Side-chain replacements in a nanobody directed at a DNA repair methyltransferase

The target was a methylated-DNA--protein-cysteine methyltransferase from the Terrabacteria group, a type of protein that repairs DNA by transferring an alkyl group from a damaged base to one of its own cysteines.

Target sequence: MDNFFHRVYKIVAKIPKGKVATYGQIASILGHPKGARTVGWAMQSAPSHLNLPCHRVVNRLGEMAPEHIFGDKRYQQALLEIEGVTFKEDGCIDMKKHQWIMDDEEFL

Starting nanobody (VHH) sequence: QLQLVESGGGLVQAGGSLRLSCTASGSTDNWGWFRQGPGKEREFVAYIIAGLGKTYYADSVKGRFTISRDNAKNTLYLQMNSLKSEDTAVYYCAAVIPGPILTEVWGKGTRVTVSS

Backbone model:
Amino acid sequence: MDNFFHRVYKIVAKIPKGKVATYGQIASILGHPKGARTVGWAMQSAPSHLNLPCHRVVNRLGEMAPEHIFGDKRYQQALLEIEGVTFKEDGCIDMKKHQWIMDDEEFL
Amino acid sequence: QLQLVESGGGLVQAGGSLRLSCTASGSTDNWGWFRQGPGKEREFVAYIIAGLGKTYYADSVKGRFTISRDNAKNTLYLQMNSLKSEDTAVYYCAAVIPGPILTEVWGKGTRVTVSS
Repeated sequence: MDNFFHRVYKIVAKIPKGKVATYGQIASILGHPKGARTVGWAMQSAPSHLNLPCHRVVNRLGEMAPEHIFGDKRYQQALLEIEGVTFKEDGCIDMKKHQWIMDDEEFL
Repeated sequence: QLQLVESGGGLVQAGGSLRLSCTASGSTDNWGWFRQGPGKEREFVAYIIAGLGKTYYADSVKGRFTISRDNAKNTLYLQMNSLKSEDTAVYYCAAVIPGPILTEVWGKGTRVTVSS
């Protein structure tokens, strides 16, 4: 089993309500800045019992995840709006407001 | 604990109409419809976010299906018009309860069969 997936899940679990993280952001934090696709695969494999906020993971443009997690990007958008996330006229998240700034406590 | 009960499913001819109902045991503002066709994954159909006055529809149903609610009866509706064989599925009502973690509540479903 790939410990990379487990580490992805630990980061995702920390994303606060009203904030989002990108696949690339998560990959870079884990020391694999080109690993965004592998983060996507980890999200597809996320065990349901972990209750992870997978809807808070988006691409670099602030666009919704592929439908494989939520069945439709409109539902992911609805979940984010329920949490107070705002969207620009082009349908992308206002990333200036909502992109999560991770702290480095895990490295200590 | 919130409970959701769907009703109104049945057999209908292609081109026909059907209205589904979902009755909630308490007040809920963020709820909608999903469906699962034979051998397929569950897919989004329509959703209401009442506090924002917003509704969402899957592309496959937009213009044919209308989601609405009656707050006095704690009931959500799905009016399905111009039904196609592709609309054959078990239809589920689901609600989202906001909180520190996201909580989803699901009904047991109601079957819709669209015949040619």

The site centred on a helical stretch of the target, where Tyr75, Ala78, Leu79 and Ile82 offered a largely nonpolar surface among the polar Arg74, Gln77, Glu81 and Glu83. Target loops contributed Lys17, His55, Arg56 and Asp72. Residues are numbered sequentially along each chain, without an antibody numbering scheme.

All structures and binding outcomes described here were predicted by computer rather than measured. Each design made one replacement in the incumbent, the best binder up to that point, and was compared with it.

Replacement of binder leucine 102 with valine, in the third complementarity-determining region (CDR3), was predicted to weaken binding. The leucine had rested against target His55 and Leu79, whereas the valine design could not be placed reliably on the target. Valine is shorter and may not have reached these residues. The starting design remained the incumbent.

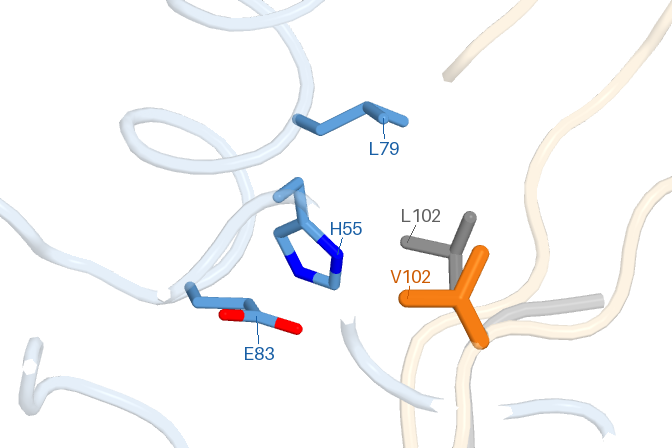
Leucine 102 to valine, with the old side chain in gray, the new one in orange, and target His55, Leu79 and Glu83 in blue. Dashes in these pictures mark polar contacts in a single prediction; the text counts only contacts that most of the models share.

Changing binder tyrosine 56 to histidine, just beyond the CDR2 loop, was predicted to be tolerated, with no clear gain or loss. Histidine preserved the packing against target Gln77 and Ala78 and the hydrogen bond to Glu81, but lost the contact with Arg74. Elsewhere, binder Ile101 met target Asn51, and binder Lys62 approached the similarly charged Arg74. A smaller hydrogen-bonding ring appeared adequate, but the incumbent kept its tyrosine.

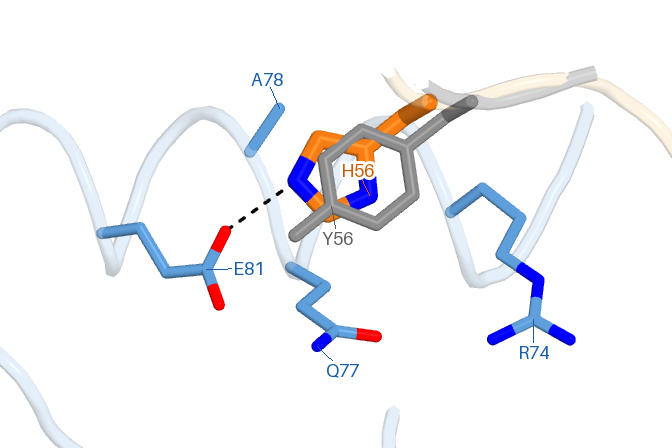
Tyrosine 56 to histidine, with target Arg74, Gln77, Ala78 and Glu81.

Predicted affinity was much higher when binder tyrosine 47, on the strand leading into CDR2, became methionine. Both side chains lay against target Tyr75, and the new contacts arose elsewhere: binder Lys54 packed against its salt-bridge partner, target Glu81, and the backbone of binder Pro100 formed a hydrogen bond to target Arg56. A slimmer, flexible side chain may have let the surfaces settle together more closely. This design became the incumbent.

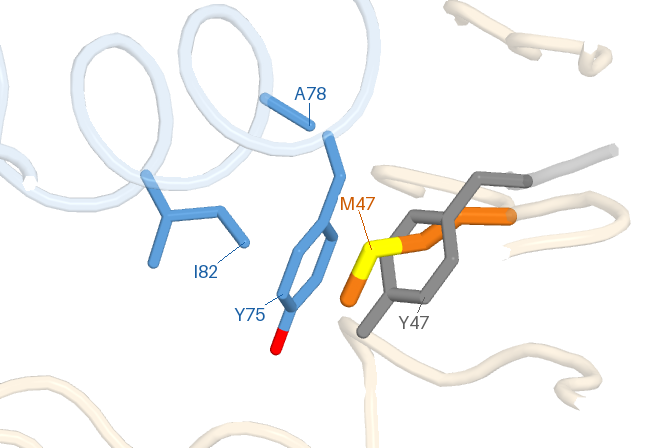
Tyrosine 47 to methionine, with target Tyr75, Ala78 and Ile82.

The replacement of binder tyrosine 56 with phenylalanine was predicted to diminish binding sharply and was discarded. Tyrosine had lain along target Arg74, Gln77 and Ala78 while hydrogen bonding to Glu81; with phenylalanine, no dependable arrangement of the complex emerged. Because the two residues differ only by a hydroxyl, the result suggested that the bond to Glu81 mattered.

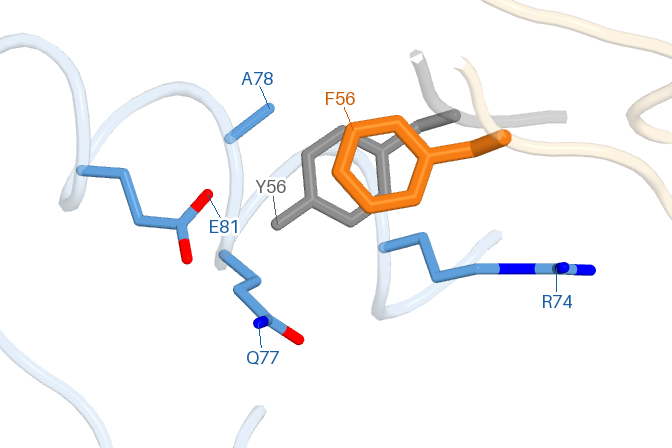
Tyrosine 56 to phenylalanine, with target Arg74, Gln77, Ala78 and Glu81.

In the binder's CDR3, glycine 99 to serine lowered predicted affinity. Glycine had only grazed target Lys17, Arg56 and Glu83. Serine retained just the faint contact with Lys17, and neighbouring Pro100 lost its backbone hydrogen bond to target Arg56. Glycine, which was kept, permits backbone angles that other residues disfavor and may have helped the loop turn toward Arg56.

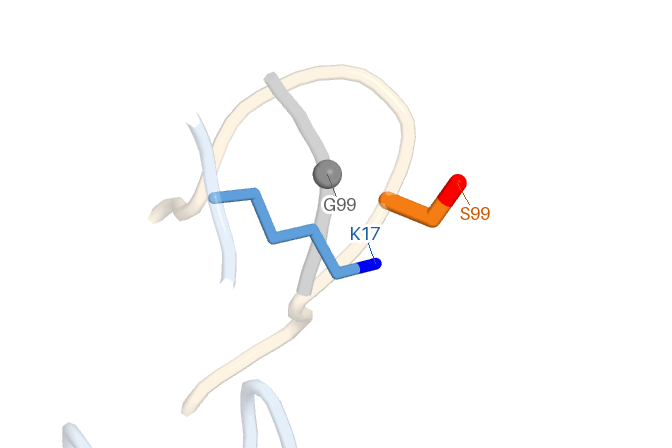
Glycine 99 to serine, with target Lys17.

Shortening binder isoleucine 49 to valine, in CDR2, was predicted to strengthen binding. Isoleucine had touched target Ala78 and Ile82, while valine touched only Ile82, and binder Lys54 ceased to pack against target Glu81. These losses did not explain the improvement. The new incumbent carried both Met47 and Val49.

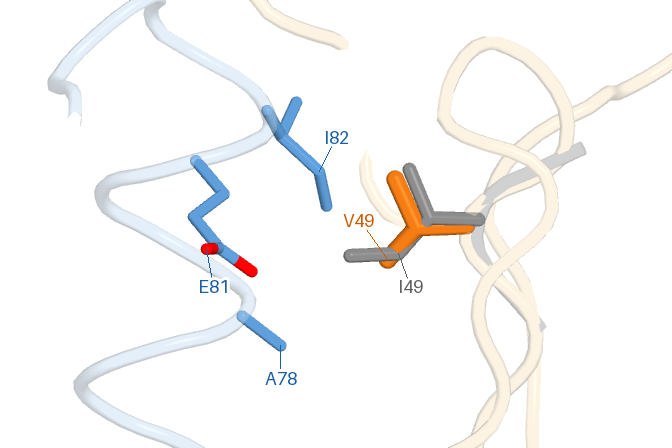
Isoleucine 49 to valine, with target Ala78, Glu81 and Ile82.

Binder proline 100 to glutamate was predicted to be highly damaging and was not adopted. The proline had engaged target Arg56 through its backbone, and the position of the glutamate design on the target was uncertain. Although glutamate can pair with arginine, it lacks the ring by which proline restrains the backbone, and that restraint may have been more valuable in this loop.

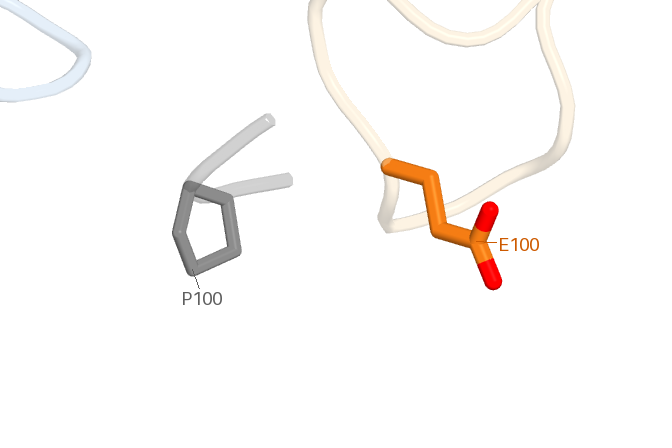
Proline 100 to glutamate, overlaid on the incumbent's pose, with no target residue near enough to be drawn.

A design changing binder proline 98 to leucine, also in CDR3, had far lower predicted affinity. Leucine maintained the contact with target Ile82 and reached Lys17, and binder Phe44 gained contact with target Arg74. However, binder Tyr56 lost its packing against Arg74, and the Pro100 backbone bond to target Arg56 disappeared. The added contacts apparently failed to make up for an altered loop, and Pro98 stayed.

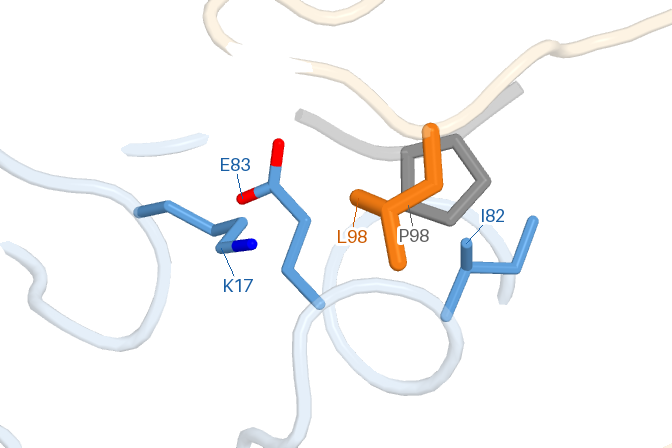
Proline 98 to leucine, with target Lys17, Ile82 and Glu83.

Converting binder methionine 47 to threonine was predicted to weaken binding greatly. Methionine had leaned on target Tyr75, but the threonine design yielded no trustworthy binding geometry. A short, partly polar side chain probably covered the aromatic ring poorly. The incumbent was unchanged.

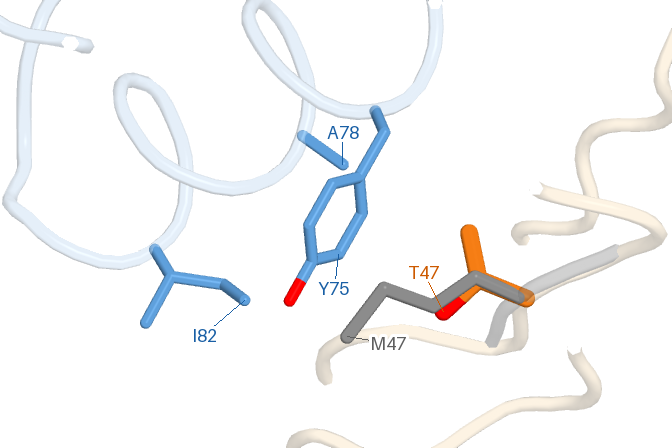
Methionine 47 to threonine, overlaid on the incumbent's pose, with target Tyr75, Ala78 and Ile82.

With binder tyrosine 56 changed to asparagine, predicted affinity was much lower, and the design was set aside. Its orientation on the target was unresolved. Asparagine can donate hydrogen bonds, but it was probably too short to reach target Glu81 and too small to replace the ring along Arg74, Gln77 and Ala78.

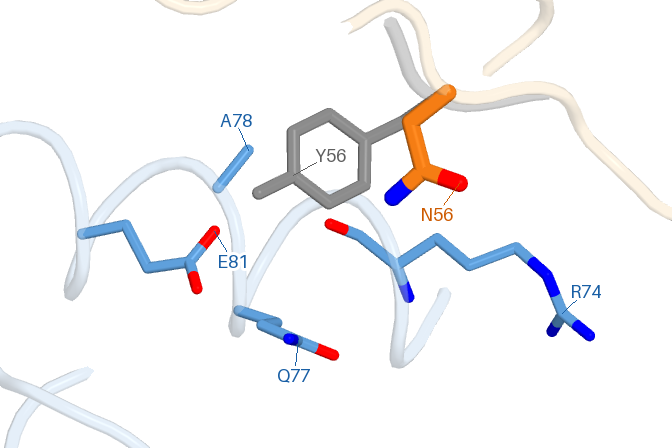
Tyrosine 56 to asparagine, overlaid on the incumbent's pose, with target Arg74, Gln77, Ala78 and Glu81.

At the same binder position, tyrosine 56 to valine was predicted to be severely damaging. The modelled complex was too uncertain for contacts to be assigned. Valine offers neither a flat ring to lie on the target helix nor a donor for Glu81, so nonpolar character alone seemed insufficient. Tyrosine was retained.

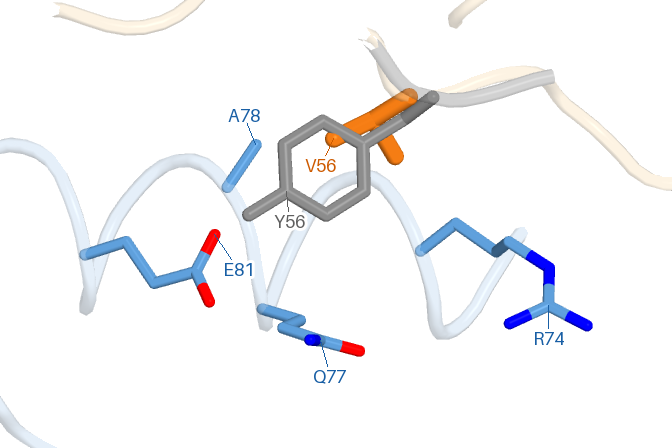
Tyrosine 56 to valine, with target Arg74, Gln77, Ala78 and Glu81.

Near the end of the binder's CDR3, glutamate 104 to proline was predicted to diminish binding substantially. The glutamate's hydrogen bond to target Tyr75 gave way to a marginal contact, although binder Ile101 gained packing against target Asn51. The lost bond, a backbone distorted by proline, or both could have been responsible. The incumbent kept Glu104.

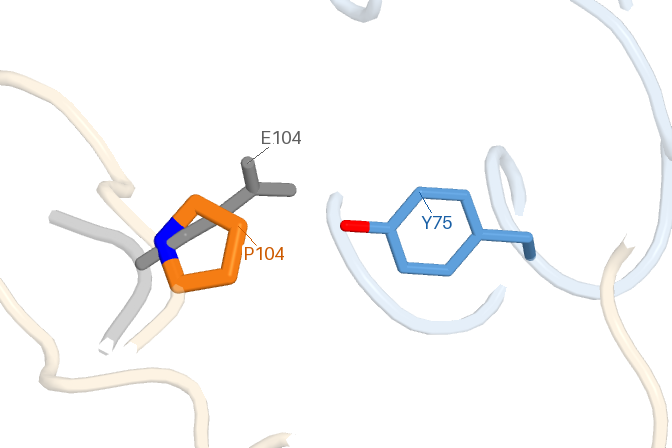
Glutamate 104 to proline, with target Tyr75.

Returning binder methionine 47 to tyrosine, now alongside Val49, made predicted affinity far lower. Tyrosine touched target Ile82 as well as Tyr75, but binder Val96 lost its own contact with Tyr75. The bulky ring may therefore have made its extra contact at the expense of the surrounding fit. The reversion was rejected.

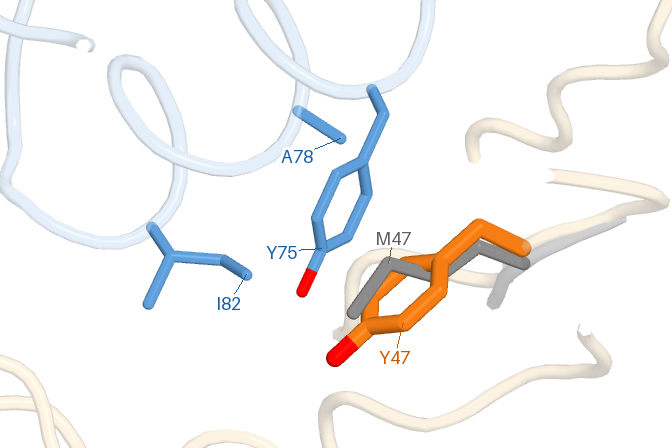
Methionine 47 to tyrosine, with target Tyr75, Ala78 and Ile82.

Changing binder methionine 47 to isoleucine was predicted to boost binding. Isoleucine held the contact with target Tyr75 and added one with Ala78. It branches near the backbone as threonine does, but is larger and wholly nonpolar, so it plausibly filled this space without the bulk of tyrosine. The design with Ile47 and Val49 became the incumbent.

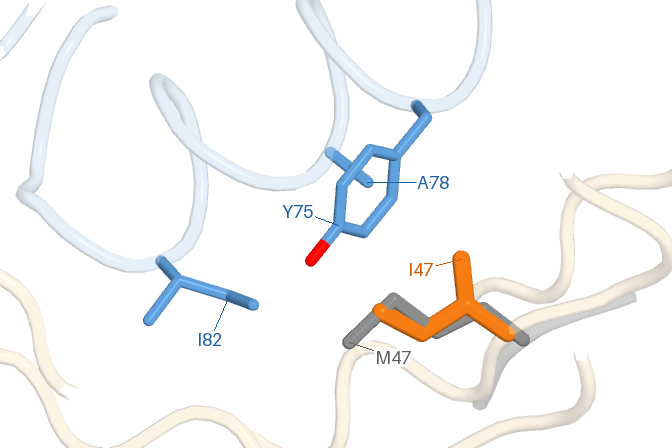
Methionine 47 to isoleucine, with target Tyr75, Ala78 and Ile82.

Binder tyrosine 56 to glutamate was predicted to weaken binding severely and was not carried forward. In the incumbent, tyrosine lay against target Arg74, Gln77, Ala78 and Glu81 and hydrogen bonded to Gln77 and Glu81. No convincing placement was found for the glutamate design. Besides removing the ring, the replacement would have put a negative charge near Glu81, where repulsion was likely.

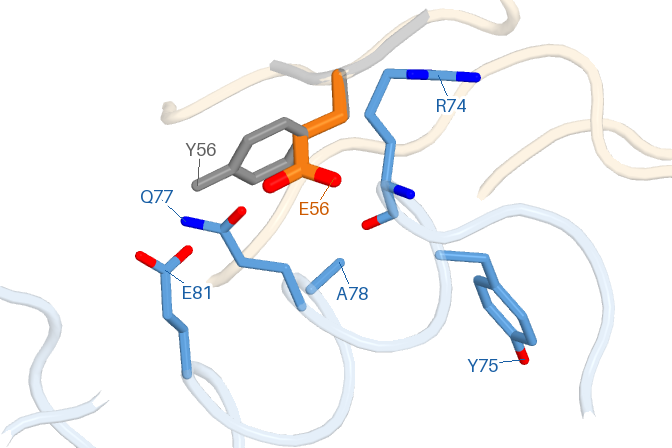
Tyrosine 56 to glutamate, overlaid on the incumbent's pose, with target Arg74, Tyr75, Gln77, Ala78 and Glu81.

Exchanging binder leucine 102 for isoleucine left predicted affinity about the same, and the incumbent stood. Both isomers fitted against target His55, Leu79 and Glu83. Together with the valine result, obtained in the starting background, this suggested that side-chain size mattered more here than the position of the branch.

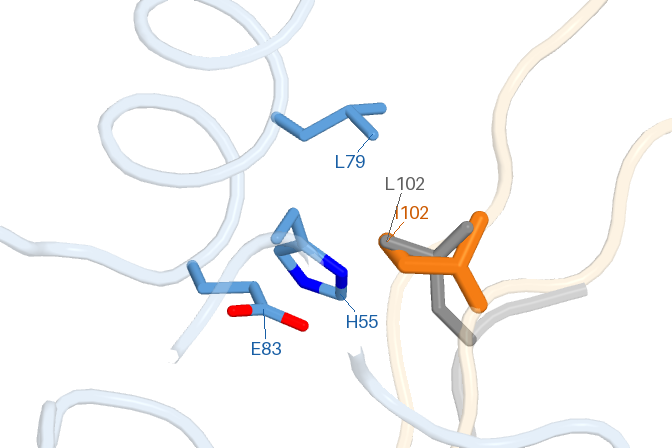
Leucine 102 to isoleucine, with target His55, Leu79 and Glu83.

Returning binder valine 49 to isoleucine was predicted to be tolerated, with essentially no change in binding. Either residue contacted target Ala78 and Ile82. The advantage of valine beside Met47 was thus not evident beside Ile47, perhaps because positions 47 and 49 shared a patch of the target helix and influenced each other's fit. Val49 was kept.

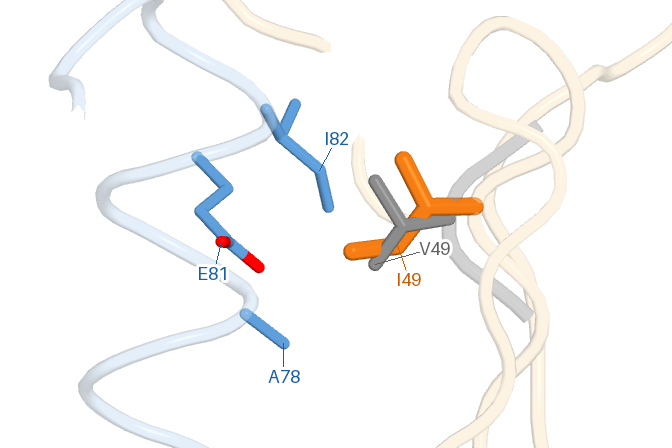
Valine 49 to isoleucine, with target Ala78, Glu81 and Ile82.

The best design overall differed from the start by tyrosine 47 to isoleucine and isoleucine 49 to valine. Its predicted affinity was much higher than that of the starting nanobody, and its interface was modelled with confidence.

Final sequence: QLQLVESGGGLVQAGGSLRLSCTASGSTDNWGWFRQGPGKEREFVAIIVAGLGKTYYADSVKGRFTISRDNAKNTLYLQMNSLKSEDTAVYYCAAVIPGPILTEVWGKGTRVTVSS

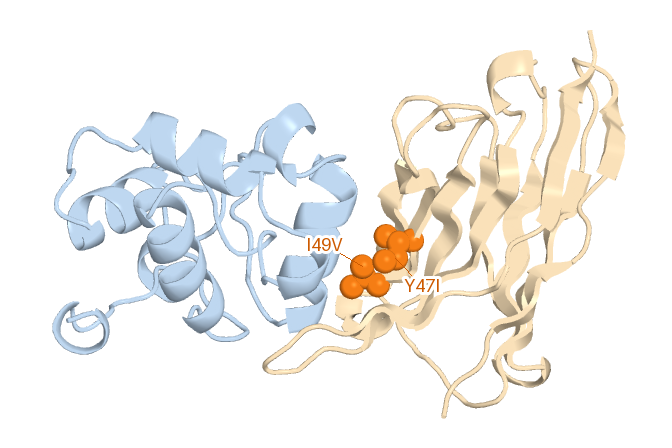
The whole final complex, with the target in pale blue, the binder in pale orange, and the side chains that differ from the start as orange spheres.

Taken together, the predictions favored a binder that covered target Tyr75, Ala78, Leu79 and Ile82 with well-fitted aliphatic side chains at positions 47, 49, 96 and 102. At binder position 47, isoleucine did best and methionine next, while bulky tyrosine and small, polar threonine fared far worse. Position 49 accepted valine or isoleucine once Ile47 was present, and position 102 suited leucine or isoleucine. Other binder contacts were present but untested: Phe34 and Phe44 with target Tyr75, Asn30 with Ile82, and Leu52 with Glu81. Val96 was likewise never varied.

Around this nonpolar centre, the predictions favored a hydrogen-bonding aromatic ring at binder position 56, facing target Glu81; only histidine matched tyrosine, and it was tried only in the starting background. They also favored keeping binder Glu104 for its bond to target Tyr75, and the Pro98, Gly99 and Pro100 segment, whose backbone bonded to target Arg56. The final model also held salt bridges from binder Lys54 to target Glu81 and from binder Asp59 to target Arg74, and a backbone hydrogen bond from binder Tyr57 to Arg74, although their contributions were not isolated. The replacements to avoid were those that removed the ring or its hydrogen-bonding group at position 56, shortened position 102, put proline at 104, or altered the prolines and glycine of CDR3, even when the new side chain touched more of the target.